Client: My target is a DUF2536 family protein from Bacillaceae: MLISSNTLKDKVEFFEANDLSTLEKQIAKKIDDNQAIMLEVHHVSHEVTIEPKTGKKVYSAVVHFKGVK

My starting antibody Fv is: VH: QVQLQESGPGLVKPSETLSLTCSVSGASISDAGSIWIRQPAGKGLEWIGRFFVGVEPKYNPSLRSRVTMSVDTSKNQFSLKLTSVTAADTAVYYCARTSPEQPNTNRYPYWGQGTLVTVSS VL: DIQMTQSPATLSASVGDRVSITCRASQSVILMLAWYQQKPGKAPKLLIYKADNLQSGVPSRFSGSGSGSEFTLTISSLQPDDFAIYYCQQTLLLPTTFGQGTKVEIK

This is the structural model for those sequences.
């Protein structure tokens, strides 16, 4: 398939996991999948929060993928 | 087997334009990303830019005002022009390529052998 | 731009040694880190991508670990062919950036 000029819209992807390693693997896989369709990482934000009822850590991230013109 | 080969003048005078061409064999330049990277003597690697056929190129902001990349699909070649060169632009210049399965990645499994460009009076 | 810092700058070792090179990023790059080997007069050769994935054709004595902002390249038993300069590269954001290199040389 030829790489050709087209307009791809931005994507925002949300991630959550119970441990950091799992979260990072999920994000890296999505980056590879989106790079295959010509999206690129524009911004990443990452948080760790404590679930009030359980005291367990919740790891989350938001990744903004930029479209191609 | 995919092979990349840089070509162009090894000596360029200050204030002139550095021009290089990368010839690709064994694959179409339309199938993956085409990259230029340079390395001054005894120094680290500096990414110059990335081109996809039919997509606006991306350039390193540190060089963007002086850099143009282009392609000739009929010859399966892509090119670099760097204007207004100084001694600081003396380096080995490499062309590189991504894999077709992951064309927009920033890791490079294919490299040319490199060509030294010296900027000197 | 994401700054990549390697340590040590030079590492002296003997054949058979286990050696490790560290790479630190100025901000998290998740797992998006590659390692390259470069010998004099040659282009860099991709060894590892996404922190711990071995590129095809690379000997299994090479391994990578780490995530976020700190990464390690390990050679489990150094061979004569492994004396070279090693570079890390963050592959997350443009411009993609490289560490300054670590020279591995014979003790």
């Amino acid at each position: 398939m030829l790489i050709s000029s087209n307009t791809l819209k931005d994507k925002v992807e949300f991630f959550e996991a119970n441990d950091l390693s799992t979260l990072e693997k999920q994000i890296a896989k999505k980056i590879d999948d989106n790079q295959a369709i010509m999206l690129e990482v524009h911004h990443v934000s990452h948080e760790v929060t404590i679930e009030p009822k359980t005291g367990k850590k919740v790891y989350s991230a938001v990744v903004h993928f930029k479209g191609v013109k | 087997q995919v092979q990349l080969q840089e070509s162009g003048p090894g000596l360029v005078k200050p204030s002139e334009t550095l021009s290089l061409t990368c010839s690709v064999s064994g694959a179409s330049i339309s199938d993956a990303g085409s990259i230029w990277i340079r390395q001054p003597a005894g120094k680290g690697l500096e990414w110059i830019g990335r081109f996809f056929v039919g997509v606006e190129p991306k350039y390193n902001p540190s060089l963007r005002s002086r850099v143009t990349m282009s392609v000739d699909t009929s010859k399966n070649q892509f090119s670099l022009k760097l204007t207004s060169v100084t001694a600081a632009d003396t380096a080995v210049y490499y062309c590189a390529r991504t894999s077709p399965e992951q064309p927009n990645t920033n890791r490079y499994p294919y490299w040319g052998q490199g060509t030294l460009v010296t900027v000197s009076s | 731009d994401i700054q990549m810092t390697q340590s040590p700058a030079t590492l002296s070792a003997s054949v058979g040694d286990r050696v490790s090179i560290t790479c630190r990023a100025s901000q998290s790059v998740i797992l998006m880190l590659a390692w390259y080997q470069q010998k004099p007069g040659k282009a860099p050769k991709l060894l590892i991508y996404k922190a711990d994935n071995l590129q095809s054709g690379v000997p299994s004595r090479f391994s990578g670990s780490g995530s976020g902002s700190e990464f390690t390249l390990t050679i489990s038993s150094l061979q004569p062919d492994d004396f070279a300069i090693y570079y890390c590269q963050q592959t997350l954001l443009l411009p993609t950036t490289f560490g300054q290199g670590t020279k591995v040389e014979i003790k």

Where do they meet?

Consultant: Every structure and outcome here is computed, with no binding measured. Numbering runs sequentially along each chain.

Light-chain I30, L31 and M32 lie against a target helix bearing E24, I27, A28 and I31, while light-chain L92 and L93 cover target strand residue V41. Heavy-chain F52, P103 and N104 gather around target loop residue M38. Heavy-chain R50 and K58 form salt bridges with target E40, as do heavy-chain R107 and light-chain K50 with target D32.

Client: What does heavy-chain E56N with light-chain M32K do?

Consultant: It is expected to enhance affinity, and becomes the running best. Light-chain K32 keeps methionine's packing against target A28 and I31, adding a hydrogen bond to the A28 backbone and a salt bridge with target D32. Lysine's greasy stem and charged tip plausibly suit this mixed patch. Heavy-chain position 56 only grazes target K69 either way, but other contacts rearrange and neither change is isolated.

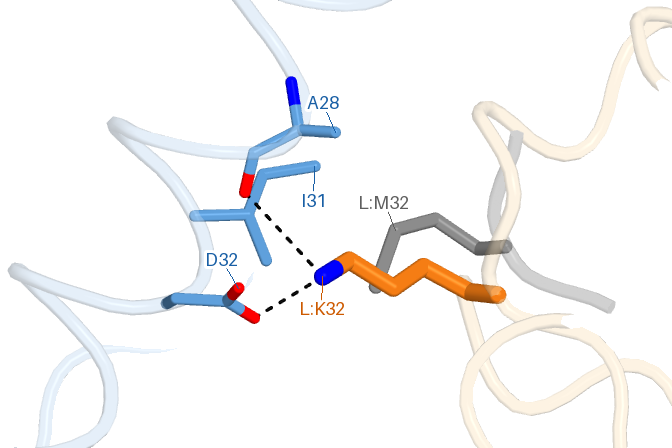
Light-chain M32K beside target A28, I31 and D32, with the old side chain gray, the new orange and target residues blue. Only one of the repeated predictions is pictured each time, with dashes for its possible hydrogen bonds; the discussion ignores those that don't recur across predictions.

Client: Building on that, what about light-chain I30V/K50R/L93V?

Consultant: Predicted affinity falls sharply. In the running best, light-chain I30 contacts target I27, A28, I31 and V44, light-chain K50 pairs with target D32, and light-chain L93 meets target V41 and H42. Shorter valines may loosen the packing, but the mutant has no reliable placement to inspect.

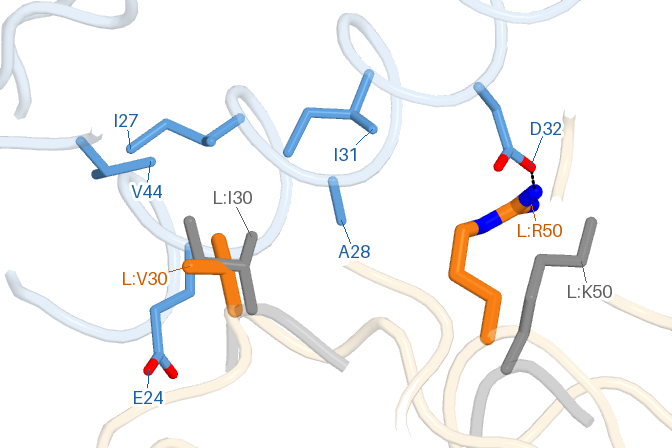
Light-chain I30V/K50R with target E24, I27, A28, I31, D32 and V44.

Client: And heavy-chain R50I with light-chain I30N/L93A?

Consultant: This mutant is expected to reduce affinity greatly. It docks differently, with heavy-chain I50 against target I37 and the arginine's bridge to target E40 gone. Polar light-chain N30 leaves the hydrophobic patch, and light-chain A93 merely brushes target K30. Losing both charge pairing and packing probably undermines the original arrangement.

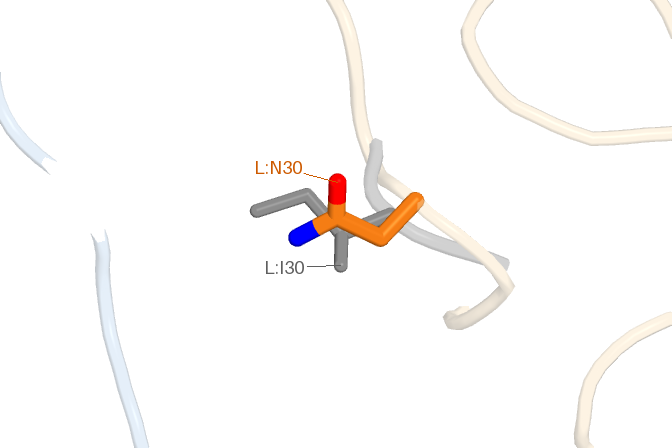
Light-chain I30N, with the old binder superimposed on the new pose.

Client: How does light-chain L31R/K32Q fare?

Consultant: It is expected to reduce affinity. Light-chain position 31 moves from target E24 to A28. Light-chain Q32 still touches target I31 but loses lysine's contacts with target A28 and D32. The missing charge is a plausible cause, though the arginine may contribute.

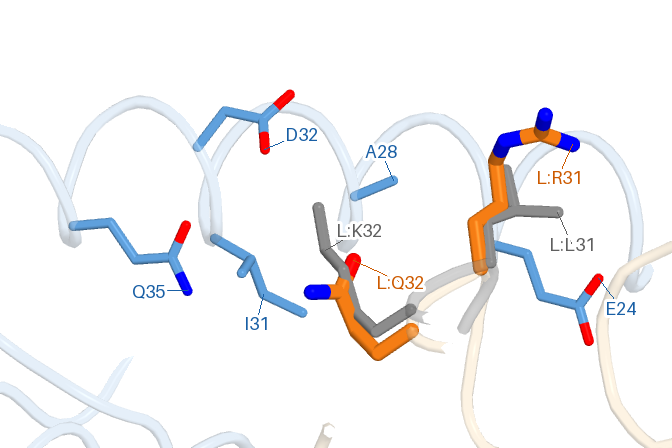
Light-chain L31R/K32Q with target E24, A28, I31, D32 and Q35.

Client: What about heavy-chain G54S/K58Y with light-chain K32F?

Consultant: A large loss of affinity is predicted. Phenylalanine cannot reproduce light-chain K32's salt bridge or side-chain hydrogen bond. Beforehand, heavy-chain G54 has no stable contact and K58 only skims target E40 and K69, so suspicion falls on the light-chain change, without a dependable complex to confirm it.

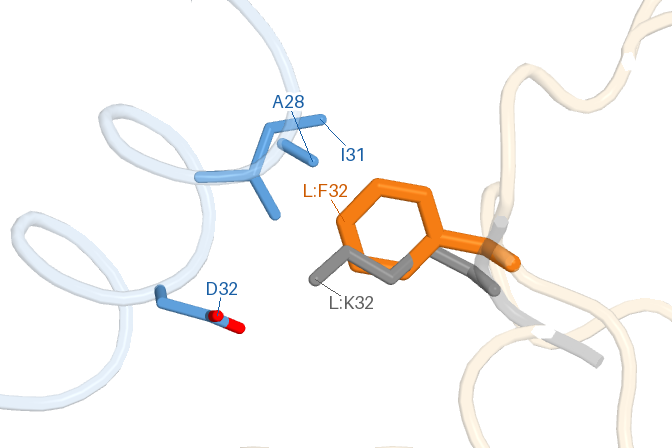
Light-chain K32F with target A28, I31 and D32.

Client: And heavy-chain G54S/N104P with light-chain L31N?

Consultant: Expected affinity drops. Heavy-chain N104 hydrogen-bonds to the backbone of target Q35 and L39; proline keeps nearby packing but cannot donate those bonds, which may explain the drop. Light-chain N31 gives up leucine's contact with target E24, light-chain K32 loses target A28, and heavy-chain position 54 stays unengaged.

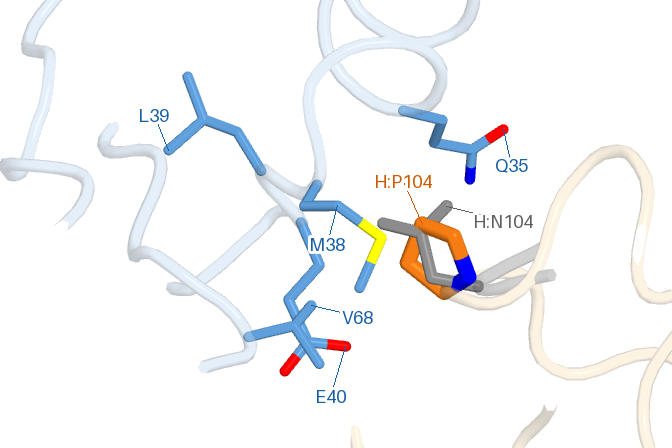
Heavy-chain N104P with target Q35, M38, L39, E40 and V68.

Client: What follows from heavy-chain G54D/N104R with light-chain I30P?

Consultant: These changes are expected to reduce affinity substantially. Heavy-chain R104 retains only packing against target M38, while heavy-chain D54 finds no lasting partner. Light-chain P30 touches target E24 and I27 but relinquishes A28, I31 and V44. Lost backbone bonds and poorer helix coverage could both matter.

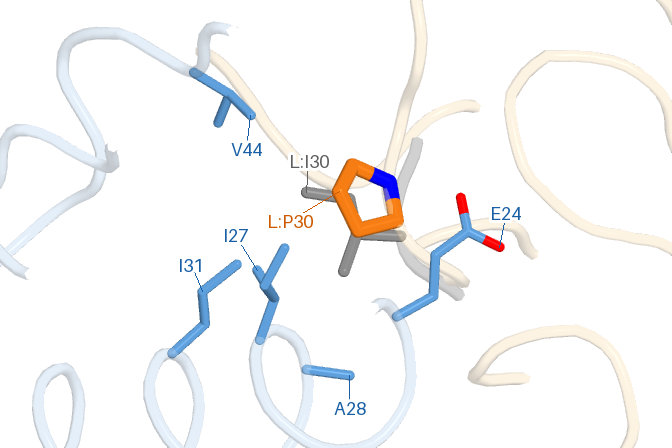
Light-chain I30P with target E24, I27, A28, I31 and V44.

Client: How about heavy-chain P103R/R107Y with light-chain V29I?

Consultant: This combination is expected to enhance affinity and is carried forward as the running best. Heavy-chain R103 rests against target M38, which proline only grazes, perhaps thanks to arginine's long stem. Heavy-chain K58 regains its bridge to target E40, and the heavy-chain N104 backbone bonds to target Q35. The other changed positions have no persistent target contact before or after, but might help indirectly by shaping their loops.

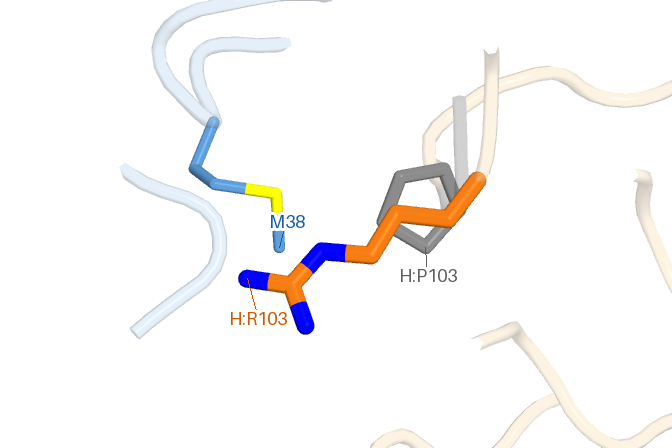
Heavy-chain P103R with target M38.

Client: From there, what does heavy-chain N104S with light-chain I30V/K32R do?

Consultant: Modelled affinity declines steeply. Heavy-chain S104 still bonds to the backbone of target Q35, but not L39. Light-chain R32 keeps the salt bridge yet loses the bond to target A28, while light-chain V30 keeps isoleucine's partners. Heavy-chain K58 and R103 also lose contacts. These conservative changes suggest that precise reach matters alongside chemical class.

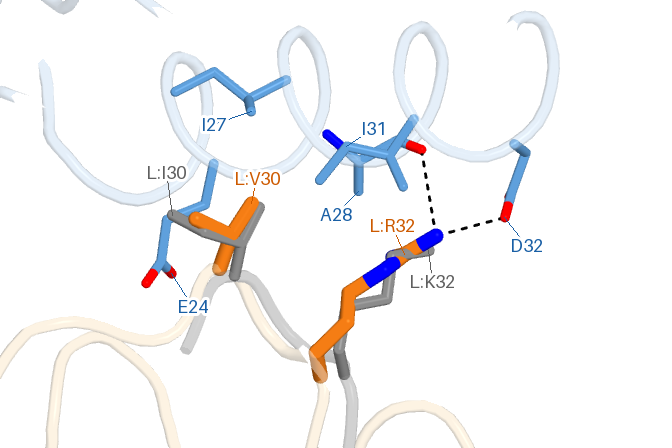
Light-chain I30V/K32R with target E24, I27, A28, I31 and D32.

Client: And heavy-chain R103P with light-chain L31V/L92S?

Consultant: Much weaker affinity is predicted. The changes replace heavy-chain R103 against target M38, and the light-chain leucines against target E24 and V41. Smaller side chains may bury less surface, though the mutant's position is too uncertain to tell.

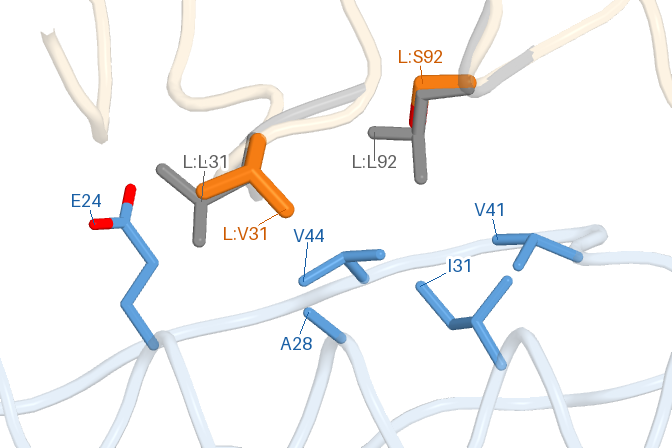
Light-chain L31V/L92S, overlaid on the earlier pose, with target E24, A28, I31, V41 and V44.

Client: What about light-chain I29V/K32I/N53T?

Consultant: It is expected to reduce affinity markedly. No trustworthy complex emerges. Of the replaced residues, only light-chain K32 consistently touches the target, so losing its polar bonds to target A28 and D32 is the likeliest explanation.

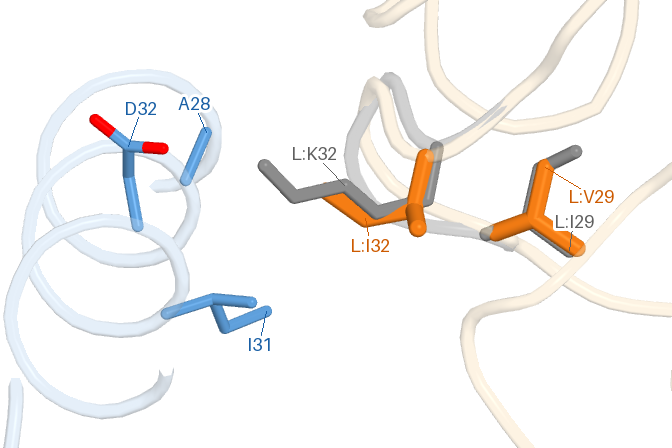
Light-chain I29V/K32I with target A28, I31 and D32.

Client: How does heavy-chain F52Q with light-chain K50A/L92I compare?

Consultant: Predicted affinity is far lower. Heavy-chain Q52 loses phenylalanine's packing against target M38 and V68, and light-chain A50 cannot pair with target D32. Light-chain I92 reaches target V44 as well as V41, but the antibody shifts and sheds other contacts, apparently outweighing that addition.

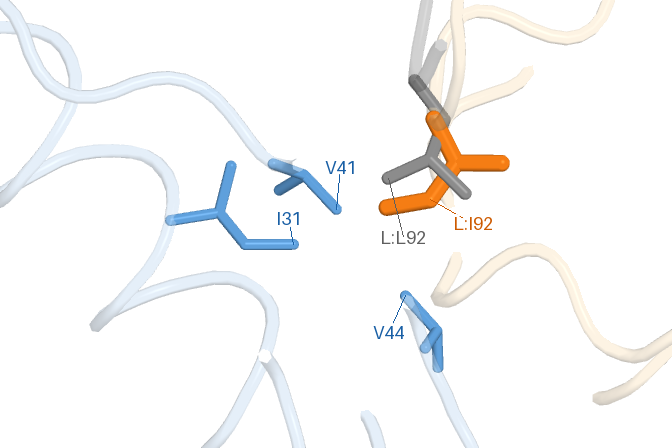
Light-chain L92I with target I31, V41 and V44.

Client: And heavy-chain F52I with light-chain L92Y/L93R?

Consultant: Expect a large reduction in affinity. Isoleucine removes the heavy-chain ring beside target M38 and V68, while bulkier, more polar residues replace the light-chain leucines at target V41. Poor fit is only a guess, since the mutant cannot be placed reliably.

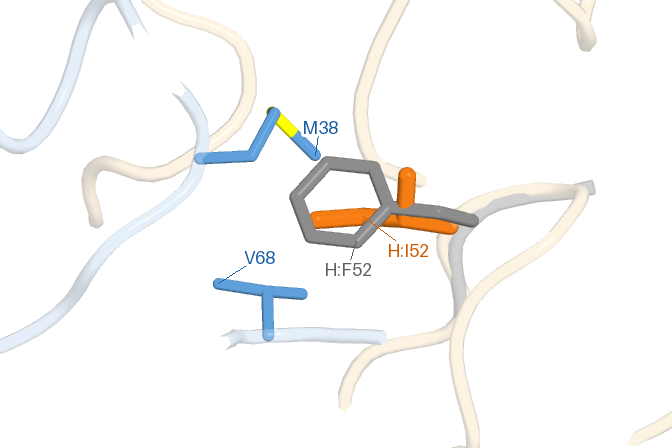
Heavy-chain F52I, overlaid on the earlier pose, with target M38 and V68.

Client: What does heavy-chain F52Q/V55L give?

Consultant: The pair is expected to reduce affinity strongly. Heavy-chain L55 preserves valine's contacts with target V68 and K69, whereas heavy-chain Q52 loses target V68 and scarcely reaches M38. Heavy-chain K58, R103 and N104 lose interactions too, suggesting that the ring supports the surrounding interface.

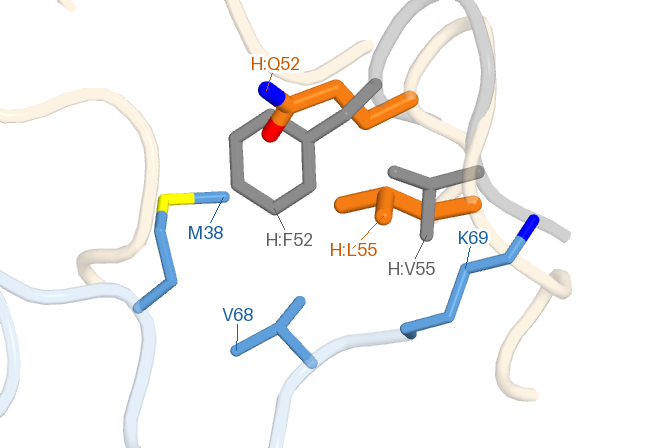
Heavy-chain F52Q/V55L with target M38, V68 and K69.

Client: And heavy-chain F52L with light-chain K32S/D52S?

Consultant: Computed affinity falls a long way. Leucine lacks heavy-chain F52's flat ring, and serine lacks light-chain K32's reach and charge; light-chain D52 has no regular target partner to lose. Either of the first two could be responsible, but there is no credible complex to examine.

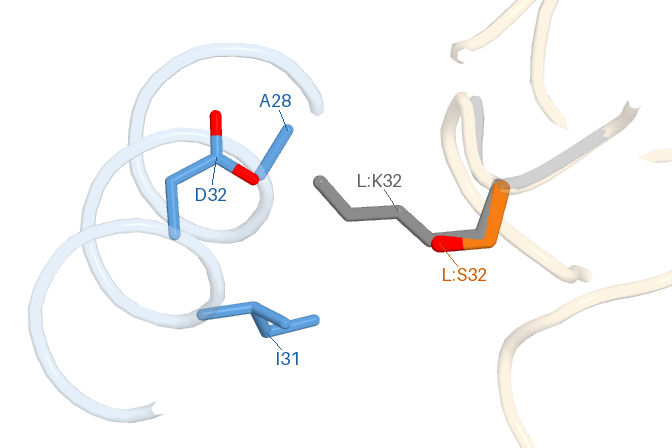
Light-chain K32S, overlaid on the earlier pose, with target A28, I31 and D32.

Client: Where does that leave the design?

Consultant: The overall best carries heavy-chain E56N/P103R/R107Y and light-chain V29I/M32K. Together they are expected to enhance affinity greatly over the start, with moderate confidence in the predicted interface.

Its sequence is: VH: QVQLQESGPGLVKPSETLSLTCSVSGASISDAGSIWIRQPAGKGLEWIGRFFVGVNPKYNPSLRSRVTMSVDTSKNQFSLKLTSVTAADTAVYYCARTSPEQRNTNYYPYWGQGTLVTVSS VL: DIQMTQSPATLSASVGDRVSITCRASQSIILKLAWYQQKPGKAPKLLIYKADNLQSGVPSRFSGSGSGSEFTLTISSLQPDDFAIYYCQQTLLLPTTFGQGTKVEIK

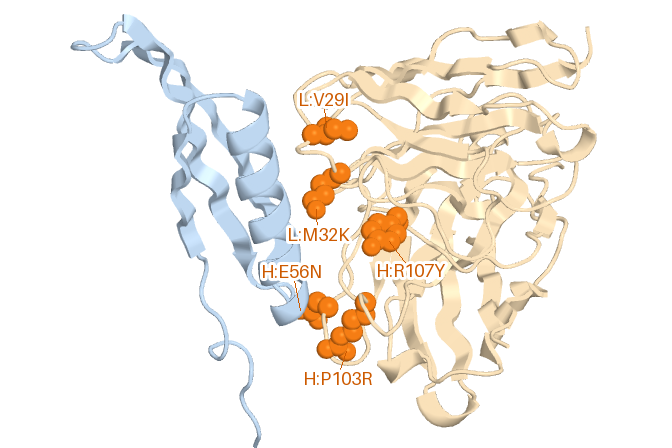
The final complex, with the target pale blue, the binder pale orange and side chains differing from the start as orange spheres.

Client: What does this target want from a binder?

Consultant: Along the target helix, the predictions favor hydrophobic light-chain I30 against target I27, A28 and I31, and light-chain lysines at 32 and 50 beside target D32. Lysine at 32 combines packing, charge and a bond to the target backbone. At target V41, they favor light-chain leucines at 92 and 93.

Around target M38, they favor aromatic heavy-chain F52, long heavy-chain R103, and heavy-chain N104, whose amide reaches the target backbone. Positively charged heavy-chain R50 and K58 complement target E40.

Mutants that shorten these side chains, remove their charges or make the hydrophobic ones polar have lower predicted affinity, and even conservative replacements warrant caution. Because the changes always come in groups, each positional preference remains an inference.